The target is the plasmid stabilization protein ParE from Pseudomonadaceae: MLTIALTDKAQSDLEGIHEYYATICGSVVANRIVIDVLGELESLRTFSGLGRRSEFPGVRELVLGRYPYAAPYRVKGDQVQVLRVLHHSMDR

The starting binder is a nanobody, numbered sequentially along its chain: QVQLQESGGGLVQAGGSLRLSCAVSGSDGSIKIMDWYRQAPGKQRELVASLFLNLLRLYADSVKGRFTITRDNAKNTVYLQMNSLKPEDTAVYYCHALFDDDSSDDGEEDYWGQGTQVTVSS

Backbone model:
Amino acid sequence: MLTIALTDKAQSDLEGIHEYYATICGSVVANRIVIDVLGELESLRTFSGLGRRSEFPGVRELVLGRYPYAAPYRVKGDQVQVLRVLHHSMDR
Amino acid sequence: QVQLQESGGGLVQAGGSLRLSCAVSGSDGSIKIMDWYRQAPGKQRELVASLFLNLLRLYADSVKGRFTITRDNAKNTVYLQMNSLKPEDTAVYYCHALFDDDSSDDGEEDYWGQGTQVTVSS
């Protein structure tokens, strides 16, 4: 299995997601959403080719099933590096 | 039955460092979030740091860049590395765990340690 690593930008994206839902729905819901998002990213440890090809060489994009986010990532050595976690309506 | 035991507190001078430990026993690895809270005299308990699924780390603004939460899965222990300590960090620090356990009448279960005192002198 590969390991999952979050870049600083991916970390910041997830913090923003948590803060957004904590503000509108409370911390319990925000915690659940972030747990679910992280759970989908964990699948890349086993299936690092699961995401679709992106326009950037070496970068694939996992489209999350439960929430309107996509996660560009790359495999470097023994790590899956999650680069961002972006809402579908945001610039990619 | 989940039990949390904090250690590593003490007296330290401003600018110093401490590492708190929270040993988790009675868990089969179903804990989703591990937190550190703190409570200063006369104040409400506040969240200091959270660790989601050993991947995402969240910090209170007052400690960002100074504190780091980590987990050693082999020892089932969560740490809070506290650097550049300030007198304002003086508090009792509590370890907290949130299970996704549906066997409880209340739904989710949370567990608290007994707390460890951190005192930062000027």
């Amino acid at each position: 299995m590969l390991t999952i690593a979050l870049t600083d930008k991916a970390q910041s994206d997830l913090e923003g997601i948590h803060e957004y839902y904590a503000t509108i729905c409370g911390s319990v819901v925000a915690n659940r959403i972030v747990i679910d998002v992280l759970g989908e990213l964990e699948s890349l440890r086993t299936f690092s080719g699961l995401g679709r090809r992106s326009e950037f060489p070496g970068v694939r994009e996992l489209v999350l099933g439960r929430y309107p986010y996509a996660a560009p990532y790359r495999v470097k050595g023994d790590q899956v590096q999650v680069l961002r976690v972006l809402h579908h309506s945001m610039d990619r | 039955q989940v039990q949390l035991q904090e250690s590593g507190g003490g007296l330290v001078q401003a600018g110093g460092s401490l590492r708190l430990s929270c040993a988790v026993s009675g868990s089969d690895g179903s804990i989703k979030i591990m937190d550190w809270y703190r409570q200063a005299p006369g104040k409400q308990r506040e969240l200091v740091a959270s660790l989601f699924l050993n991947l995402l780390r969240l910090y209170a603004d007052s400690v960002k860049g100074r504190f780091t939460i980590t987990r050693d899965n082999a020892k089932n222990t969560v740490y809070l590395q506290m650097n550049s300590l300030k007198p304002e960090d003086t508090a009792v620090y509590y370890c907290h765990a949130l299970f996704d356990d549906d066997s409880s009448d209340d739904g989710e279960e949370d567990y608290w340690g007994q707390g460890t005192q951190v005192t930062v002198s000027s």

The site on ParE is mostly helical. It combines nonpolar Leu14, Val34, Ile35 and Leu38 with Gln11, Glu15, His18, Asn31, Arg32, Gly39 and Glu42, while a strand adds Ile4 and Leu6. Every structure and binding outcome here is a computer prediction, not a measurement. Each mutant is built on the current lead, initially the starting nanobody, and compared with it.

## Positions 55 and 98

What does p.Leu55Ile + p.Leu98Met do? Predicted binding is essentially unchanged, so the lead stays. In CDR2, Ile55 keeps leucine's contacts with the target's Ile4, Leu38 and Glu42 and adds Leu6, suggesting that either isomer suits this largely nonpolar patch. Position 98, in CDR3, only grazes the target's Asn31 with either side chain.

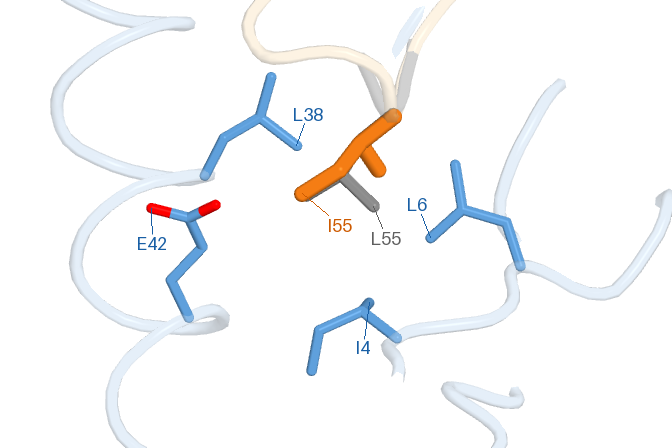
The p.Leu55Ile mutation beside Ile4, Leu6, Leu38 and Glu42, with the old side chain gray, the new one orange and target residues blue. Only one of the repeated predictions is pictured each time, with dashes for its possible hydrogen bonds; the text counts only contacts that most of the models share.

## Positions 52 and 58

How does p.Phe52Gln + p.Leu58Phe fare? The calculation strongly disfavors it. In the lead's CDR2, Phe52 lies against the target's His18, Asn31 and Val34, and Leu58 against Glu15 and His18. The mutant has no reliable docking, so lost aromatic packing at 52 and crowding at 58 remain only possibilities.

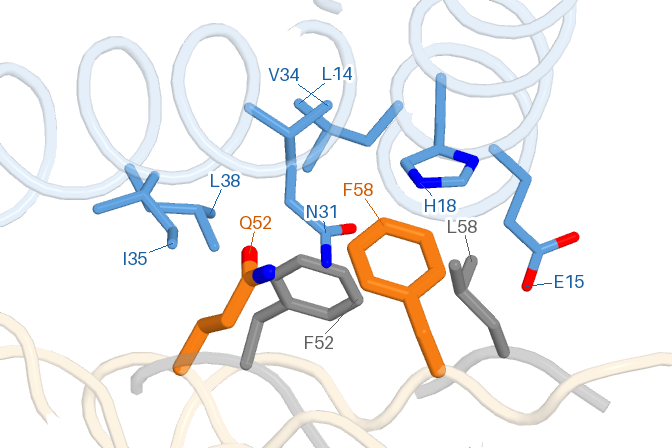
The p.Phe52Gln + p.Leu58Phe mutations near target Glu15, His18, Asn31 and Val34.

## Positions 33, 52 and 58

What comes of p.Ile33Tyr + p.Phe52Leu + p.Leu58Asn? It is predicted to weaken binding greatly, and the model cannot place it with confidence. The lead's Ile33, in CDR1, rests on the target's Asn31 and Ile35. Enlarging it while shrinking Phe52 and making position 58 polar disturbs three packing residues at once.

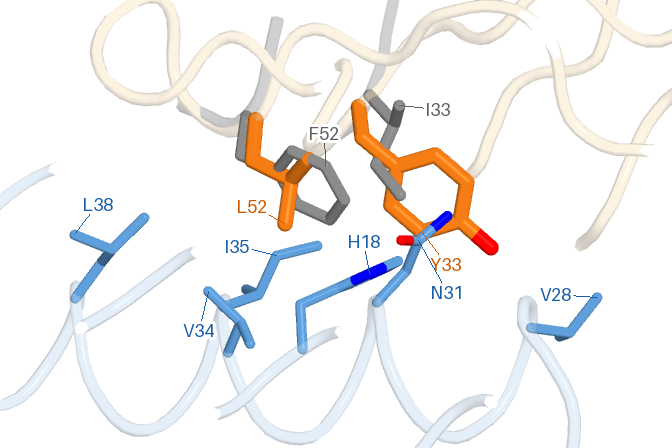
The p.Phe52Leu and p.Ile33Tyr mutations near target His18, Asn31, Val34 and Ile35.

## Positions 56, 98 and 108

Where does p.Leu56Thr + p.Leu98Ser + p.Glu108Leu lead? The complex is predicted to be sharply destabilized, with no dependable binding geometry. The lead's Leu56 covers the target's Leu14 and Leu38, whereas Leu98 and Glu108 merely brush Asn31 and Val28. Shorter, more polar threonine is a plausible cause, although the CDR3 mutations could affect loop shape.

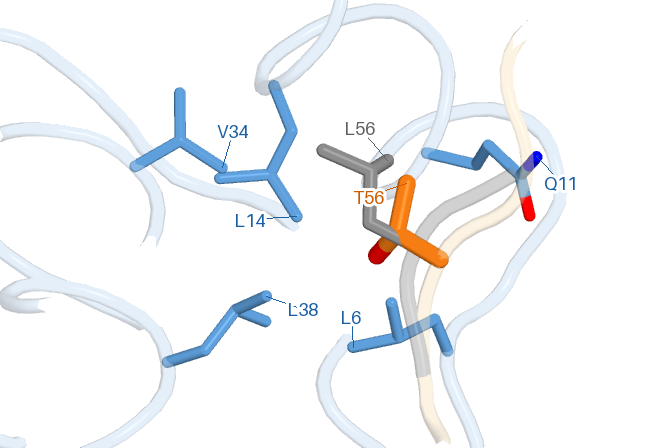
The p.Leu56Thr mutation near target Gln11, Leu14 and Leu38.

## Positions 33, 53 and 57

What about p.Ile33Tyr + p.Leu53Phe + p.Arg57His? This mutant is predicted to weaken binding. Tyr33 adds a hydrogen bond to the target's Asn31, and Phe53 meets Ile35 and Leu38 as leucine does. However, position 57 loses its backbone hydrogen bond to Gln11, and the binder's Leu55 leaves Leu38 and Glu42. The larger rings may displace neighboring packing.

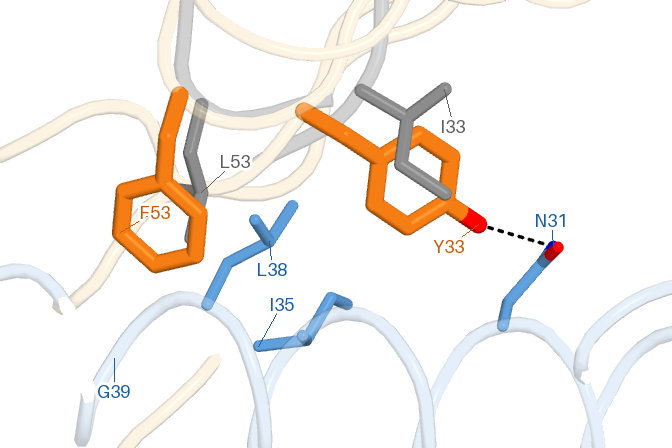
The p.Leu53Phe and p.Ile33Tyr mutations beside target Asn31, Ile35 and Leu38.

## Positions 30, 102 and 110

How does p.Ser30Arg + p.Asp102Pro + p.Asp110Gly compare? It is predicted to strengthen binding and becomes the current lead. None of these positions holds a steady target contact before or after. Elsewhere, the binder's Leu56 gains packing on Gln11, while Asp100 loses its salt bridge to the target's Arg32. The contacts offer no clear explanation, though altered charge or CDR3 shape could contribute.

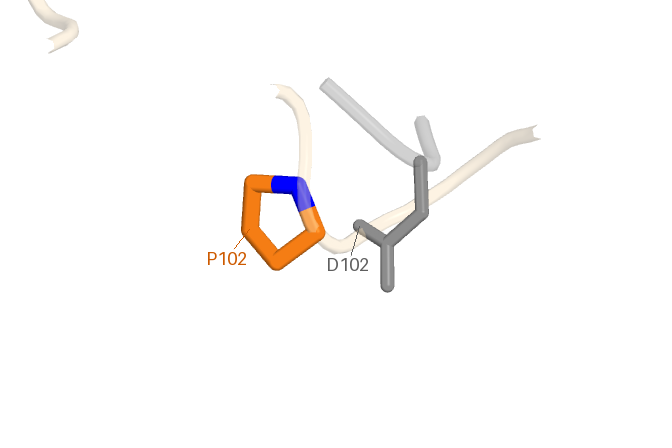
The p.Asp102Pro mutation, with the old binder laid onto the new pose and no target residue close enough to draw.

## Positions 32 and 54

What follows from p.Lys32Leu + p.Asn54Gly? The calculation favors it, and both mutations are carried forward. The binder's Leu32 sits on the target's Ile35, as lysine does, but offers this nonpolar partner an uncharged side chain. Position 54 makes no lasting contact either way, though glycine might ease the CDR2 turn. Their contributions cannot be separated.

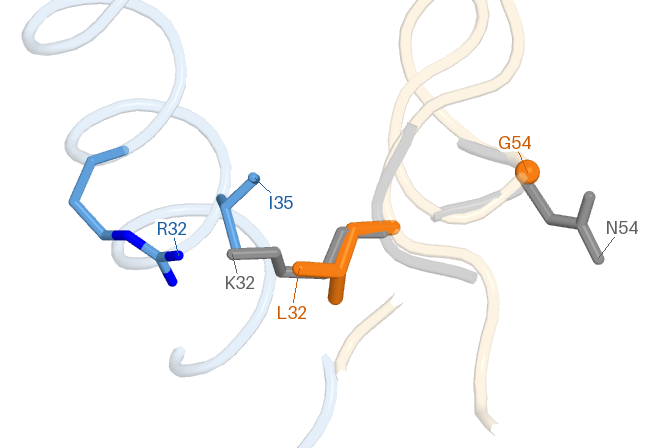
The p.Lys32Leu + p.Asn54Gly mutations, with target Arg32 and Ile35.

## Positions 30, 33 and 55

What happens with p.Arg30Lys + p.Ile33Tyr + p.Leu55Gln? Predicted binding weakens markedly, and no convincing complex emerges. In the current lead, Arg30 now forms a salt bridge with the target's Glu42. Lysine keeps the positive charge, so suspicion falls more on bulky Tyr33 and on polar Gln55, which replaces a leucine packed against Ile4 and Leu38.

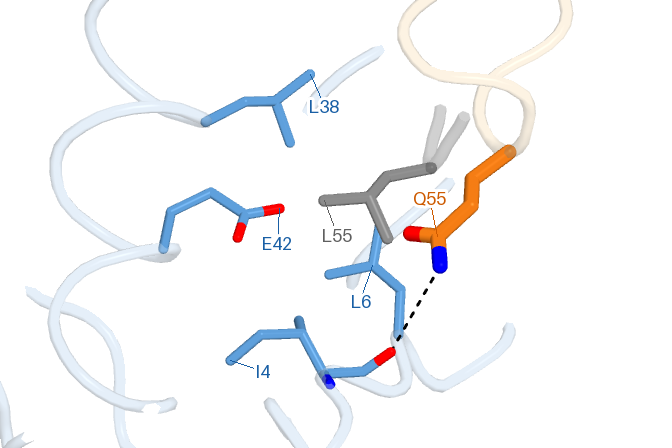
The p.Leu55Gln mutation near target Ile4, Leu6, Leu38 and Glu42.

## Positions 30 and 32

How does the model judge p.Arg30Tyr + p.Leu32Val? It strongly disfavors the pair. Uncharged Tyr30 gives up the salt bridge to the target's Glu42 and finds no stable replacement, while Val32 still reaches Ile35. The lost charge pairing is the visible difference, but valine's smaller surface may also matter.

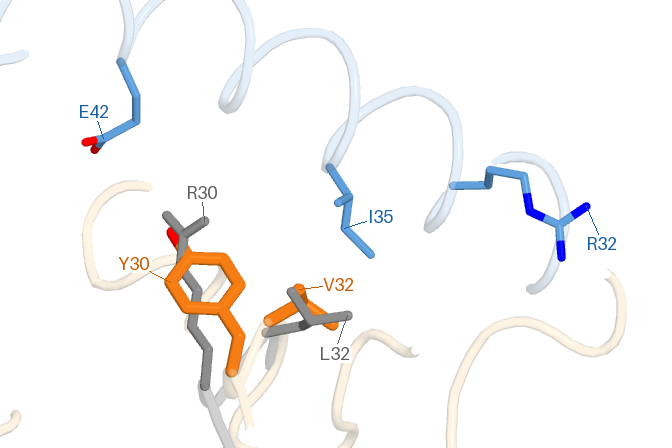
The p.Leu32Val and p.Arg30Tyr mutations, with target Arg32, Ile35 and Glu42.

## Positions 33, 109 and 110

What is the effect of p.Ile33Leu + p.Glu109Ala + p.Gly110Asp? The calculation finds little difference, and the lead is retained. Leu33 stays on the target's Asn31 but lets go of Ile35, while positions 109 and 110 have no steady partner. Leucine appears tolerable at 33, unless the mutations offset one another.

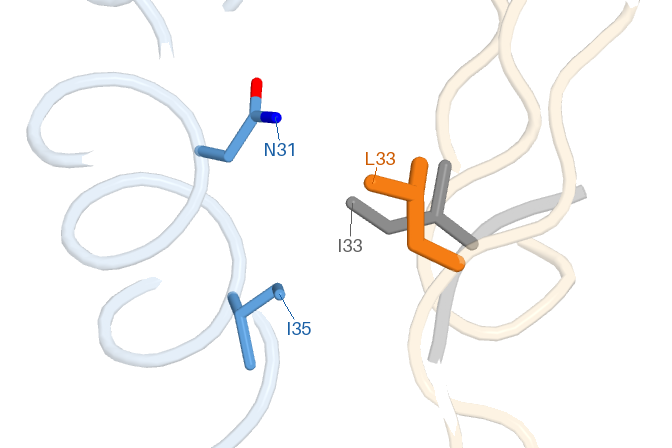
The p.Ile33Leu mutation beside target Asn31 and Ile35.

## Positions 34 and 109

What does p.Met34Asp + p.Glu109Ala bring? It is predicted to stabilize the complex and takes over as the current lead. Neither binder position touches the target consistently, before or after, so contacts do not explain the gain. An indirect effect on CDR1 or CDR3 is possible.

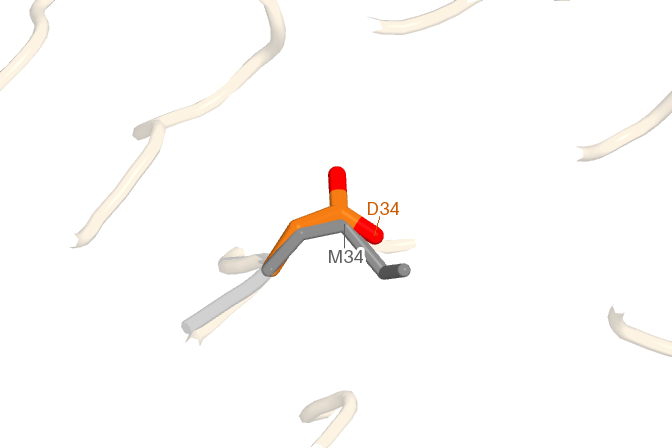
The p.Met34Asp mutation, with no target residue close enough to draw.

## Positions 52 and 53

How does p.Phe52Tyr + p.Leu53Tyr turn out? It is predicted to destabilize the complex severely. Tyr52 keeps packing on the target's Asn31 and Val34 and adds hydrogen bonds to His18 and Asn31, while Tyr53 spreads beyond Ile35 and Leu38 to Gly39 and Glu42. The binder's Leu55 gains Leu6, but Leu56 loses Gln11. Burying two hydroxyl groups may cost more than the new contacts return.

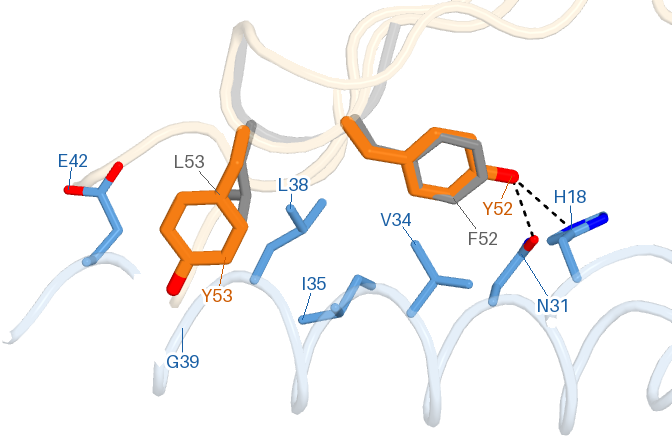
The p.Phe52Tyr + p.Leu53Tyr mutations among target His18, Asn31, Val34, Ile35, Leu38 and Glu42.

## Positions 33, 52 and 57

And p.Ile33Gln + p.Phe52His + p.Arg57Asn? The calculation disfavors it. His52 keeps phenylalanine's packing partners, adds the target's Ile35 and hydrogen-bonds to Asn31, and Asn57 still bonds to Gln11. Gln33, however, only skims Asn31 and Ile35. Polar groups seem a poor substitute for nonpolar packing here.

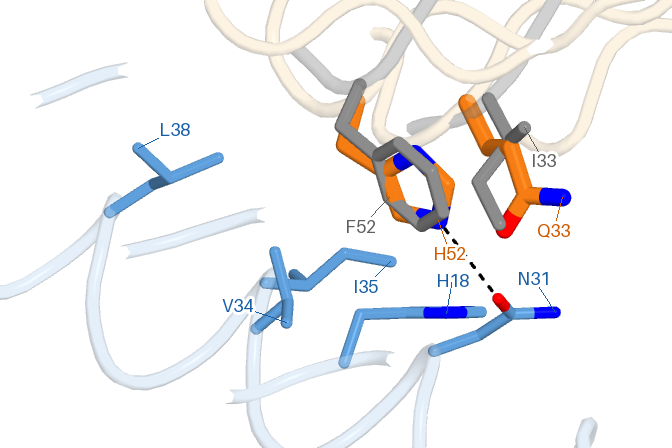
The p.Phe52His and p.Ile33Gln mutations near target Asn31, Val34 and Ile35.

## Positions 33, 53 and 57

What results from p.Ile33Leu + p.Leu53Ile + p.Arg57Ala? Predicted binding stays about level, and the lead stands. Leu33 loosens its hold on the target's Asn31 and Ile35, and Ala57 loses the bond to Gln11. Meanwhile, Ile53 and Leu55 gain the target's Glu42, and Phe52 gains His18 and Ile35. The added packing may balance the losses.

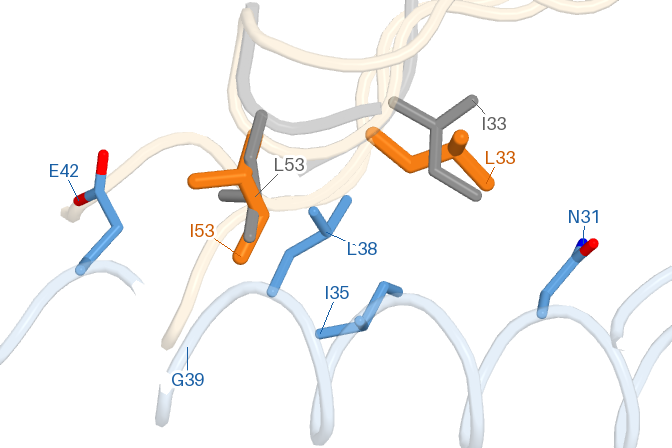
The p.Leu53Ile and p.Ile33Leu mutations near target Asn31, Ile35, Leu38 and Glu42.

## Positions 99 and 105

How does the complex respond to p.Phe99Ile + p.Asp105Pro? Its computed stability hardly moves, so neither mutation is kept. Both CDR3 positions lack persistent target contacts in either form, which is consistent with their tolerance.

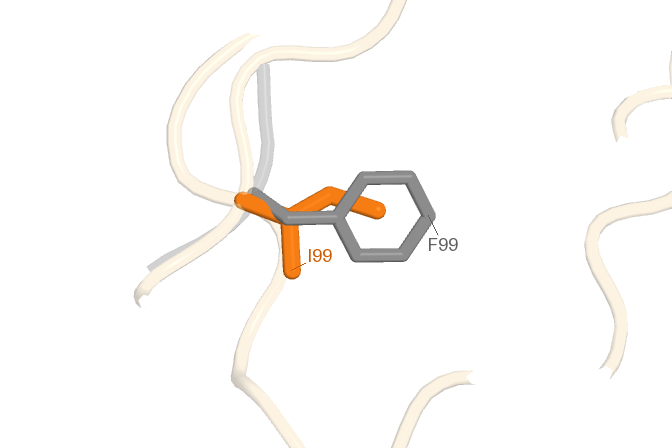
The p.Phe99Ile mutation, with no target residue near enough to show.

## Positions 52 and 55

What does the calculation make of p.Phe52Trp + p.Leu55Ser? It predicts much weaker binding. Trp52 adds the target's Ile35, but small, polar Ser55 trades Ile4 and Leu38 for Leu6. The binder's Leu56 gains Leu6 and Leu38, while Ile33 loses Asn31 and Leu58 loses His18. A larger residue at one spot and a smaller one at another may upset the fit.

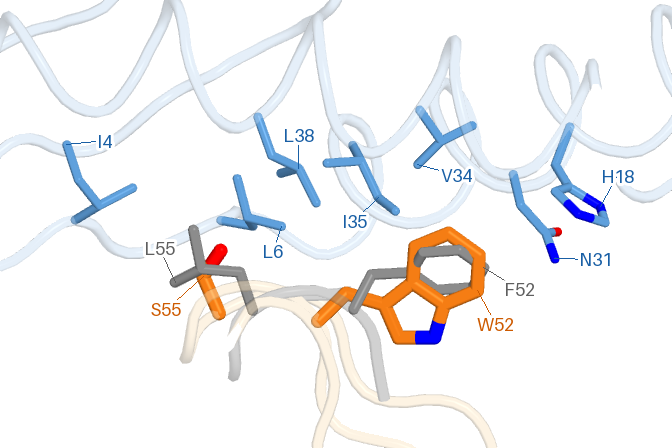
The p.Phe52Trp + p.Leu55Ser mutations near target Ile4, Leu6, Asn31, Val34, Ile35 and Leu38.

## Positions 55 and 57

Where does p.Leu55Phe + p.Arg57Glu land? It is predicted to destabilize the complex. Phe55 adds the target's Leu6 and Glu42 to Ile4 and Leu38, the binder's Phe52 and Leu56 gain packing, and Glu57 preserves the backbone bond to Gln11. These contacts do not account for the decline. The ring could be too bulky, or the new negative charge could be repelled by the target's Glu15.

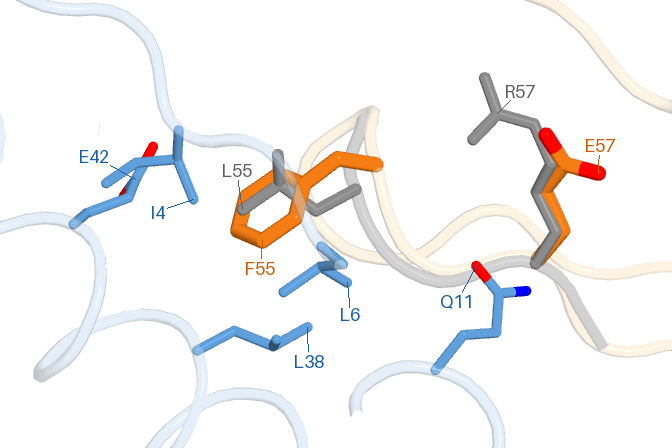
The p.Leu55Phe + p.Arg57Glu mutations near target Ile4, Leu6, Gln11, Leu38 and Glu42.

## Positions 52 and 57

What becomes of p.Phe52Arg + p.Arg57Lys? The calculation disfavors it heavily. Lys57 keeps both the charge and the backbone bond to the target's Gln11, and Leu56 gains Leu38. Arg52 hydrogen-bonds to Asn31 but no longer packs against it or Val34, making the loss of the nonpolar ring the likelier cause.

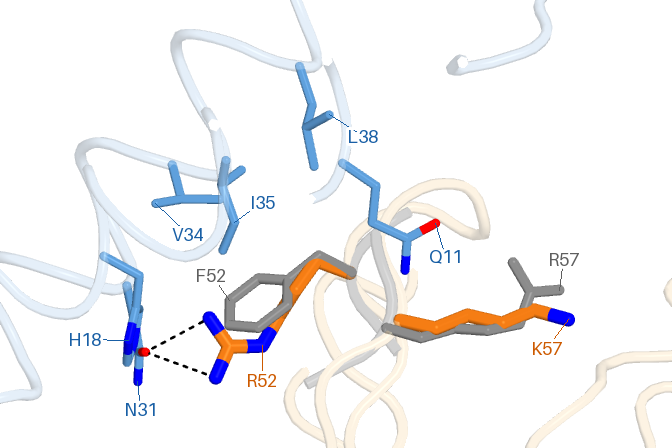
The p.Phe52Arg + p.Arg57Lys mutations near target Gln11, Asn31 and Val34.

## What ParE wants from a binder

The best design carries p.Ser30Arg + p.Lys32Leu + p.Met34Asp + p.Asn54Gly + p.Asp102Pro + p.Glu109Ala + p.Asp110Gly. It is confidently modelled and predicted to bind far more strongly than the start.

Its sequence is: QVQLQESGGGLVQAGGSLRLSCAVSGSDGRILIDDWYRQAPGKQRELVASLFLGLLRLYADSVKGRFTITRDNAKNTVYLQMNSLKPEDTAVYYCHALFDDPSSDDGEAGYWGQGTQVTVSS

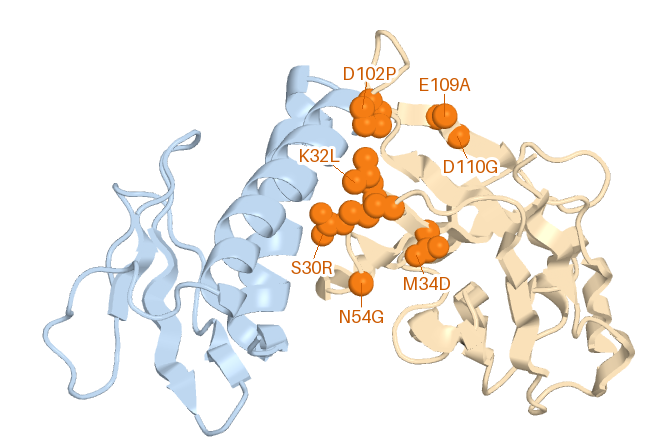
The final complex, with the target pale blue, the binder pale orange and side chains that differ from the start as orange spheres.

The predictions favor a nonpolar CDR2 face: Phe52 on the target's Asn31 and Val34, Leu53 on Ile35 and Leu38, Leu55 on Ile4 and Leu38, Leu56 on Gln11 and Leu14, and Leu58 on Glu15 and His18. From CDR1, Leu32 and Ile33 also cover Ile35. Isoleucine appears acceptable at 53 and 55, as does leucine at 33.

Around this core, the favored design pairs Arg30 with the target's Glu42 and Glu108 with the target's Arg32. Position 57 bonds to Gln11 through its backbone, though a mutant lacking that bond holds level. Positions without direct contacts are also worth varying, since they feature in every predicted gain.

The predictions argue against replacing Phe52, putting polar residues at 33, 55, 56 or 58, adding aromatic bulk at 33, 53, 55 or 58, and removing the positive charge at 30. Because the mutations come in combinations, these are patterns rather than isolated effects, but extra contacts and hydrogen bonds repeatedly fail to make up for a disturbed nonpolar fit.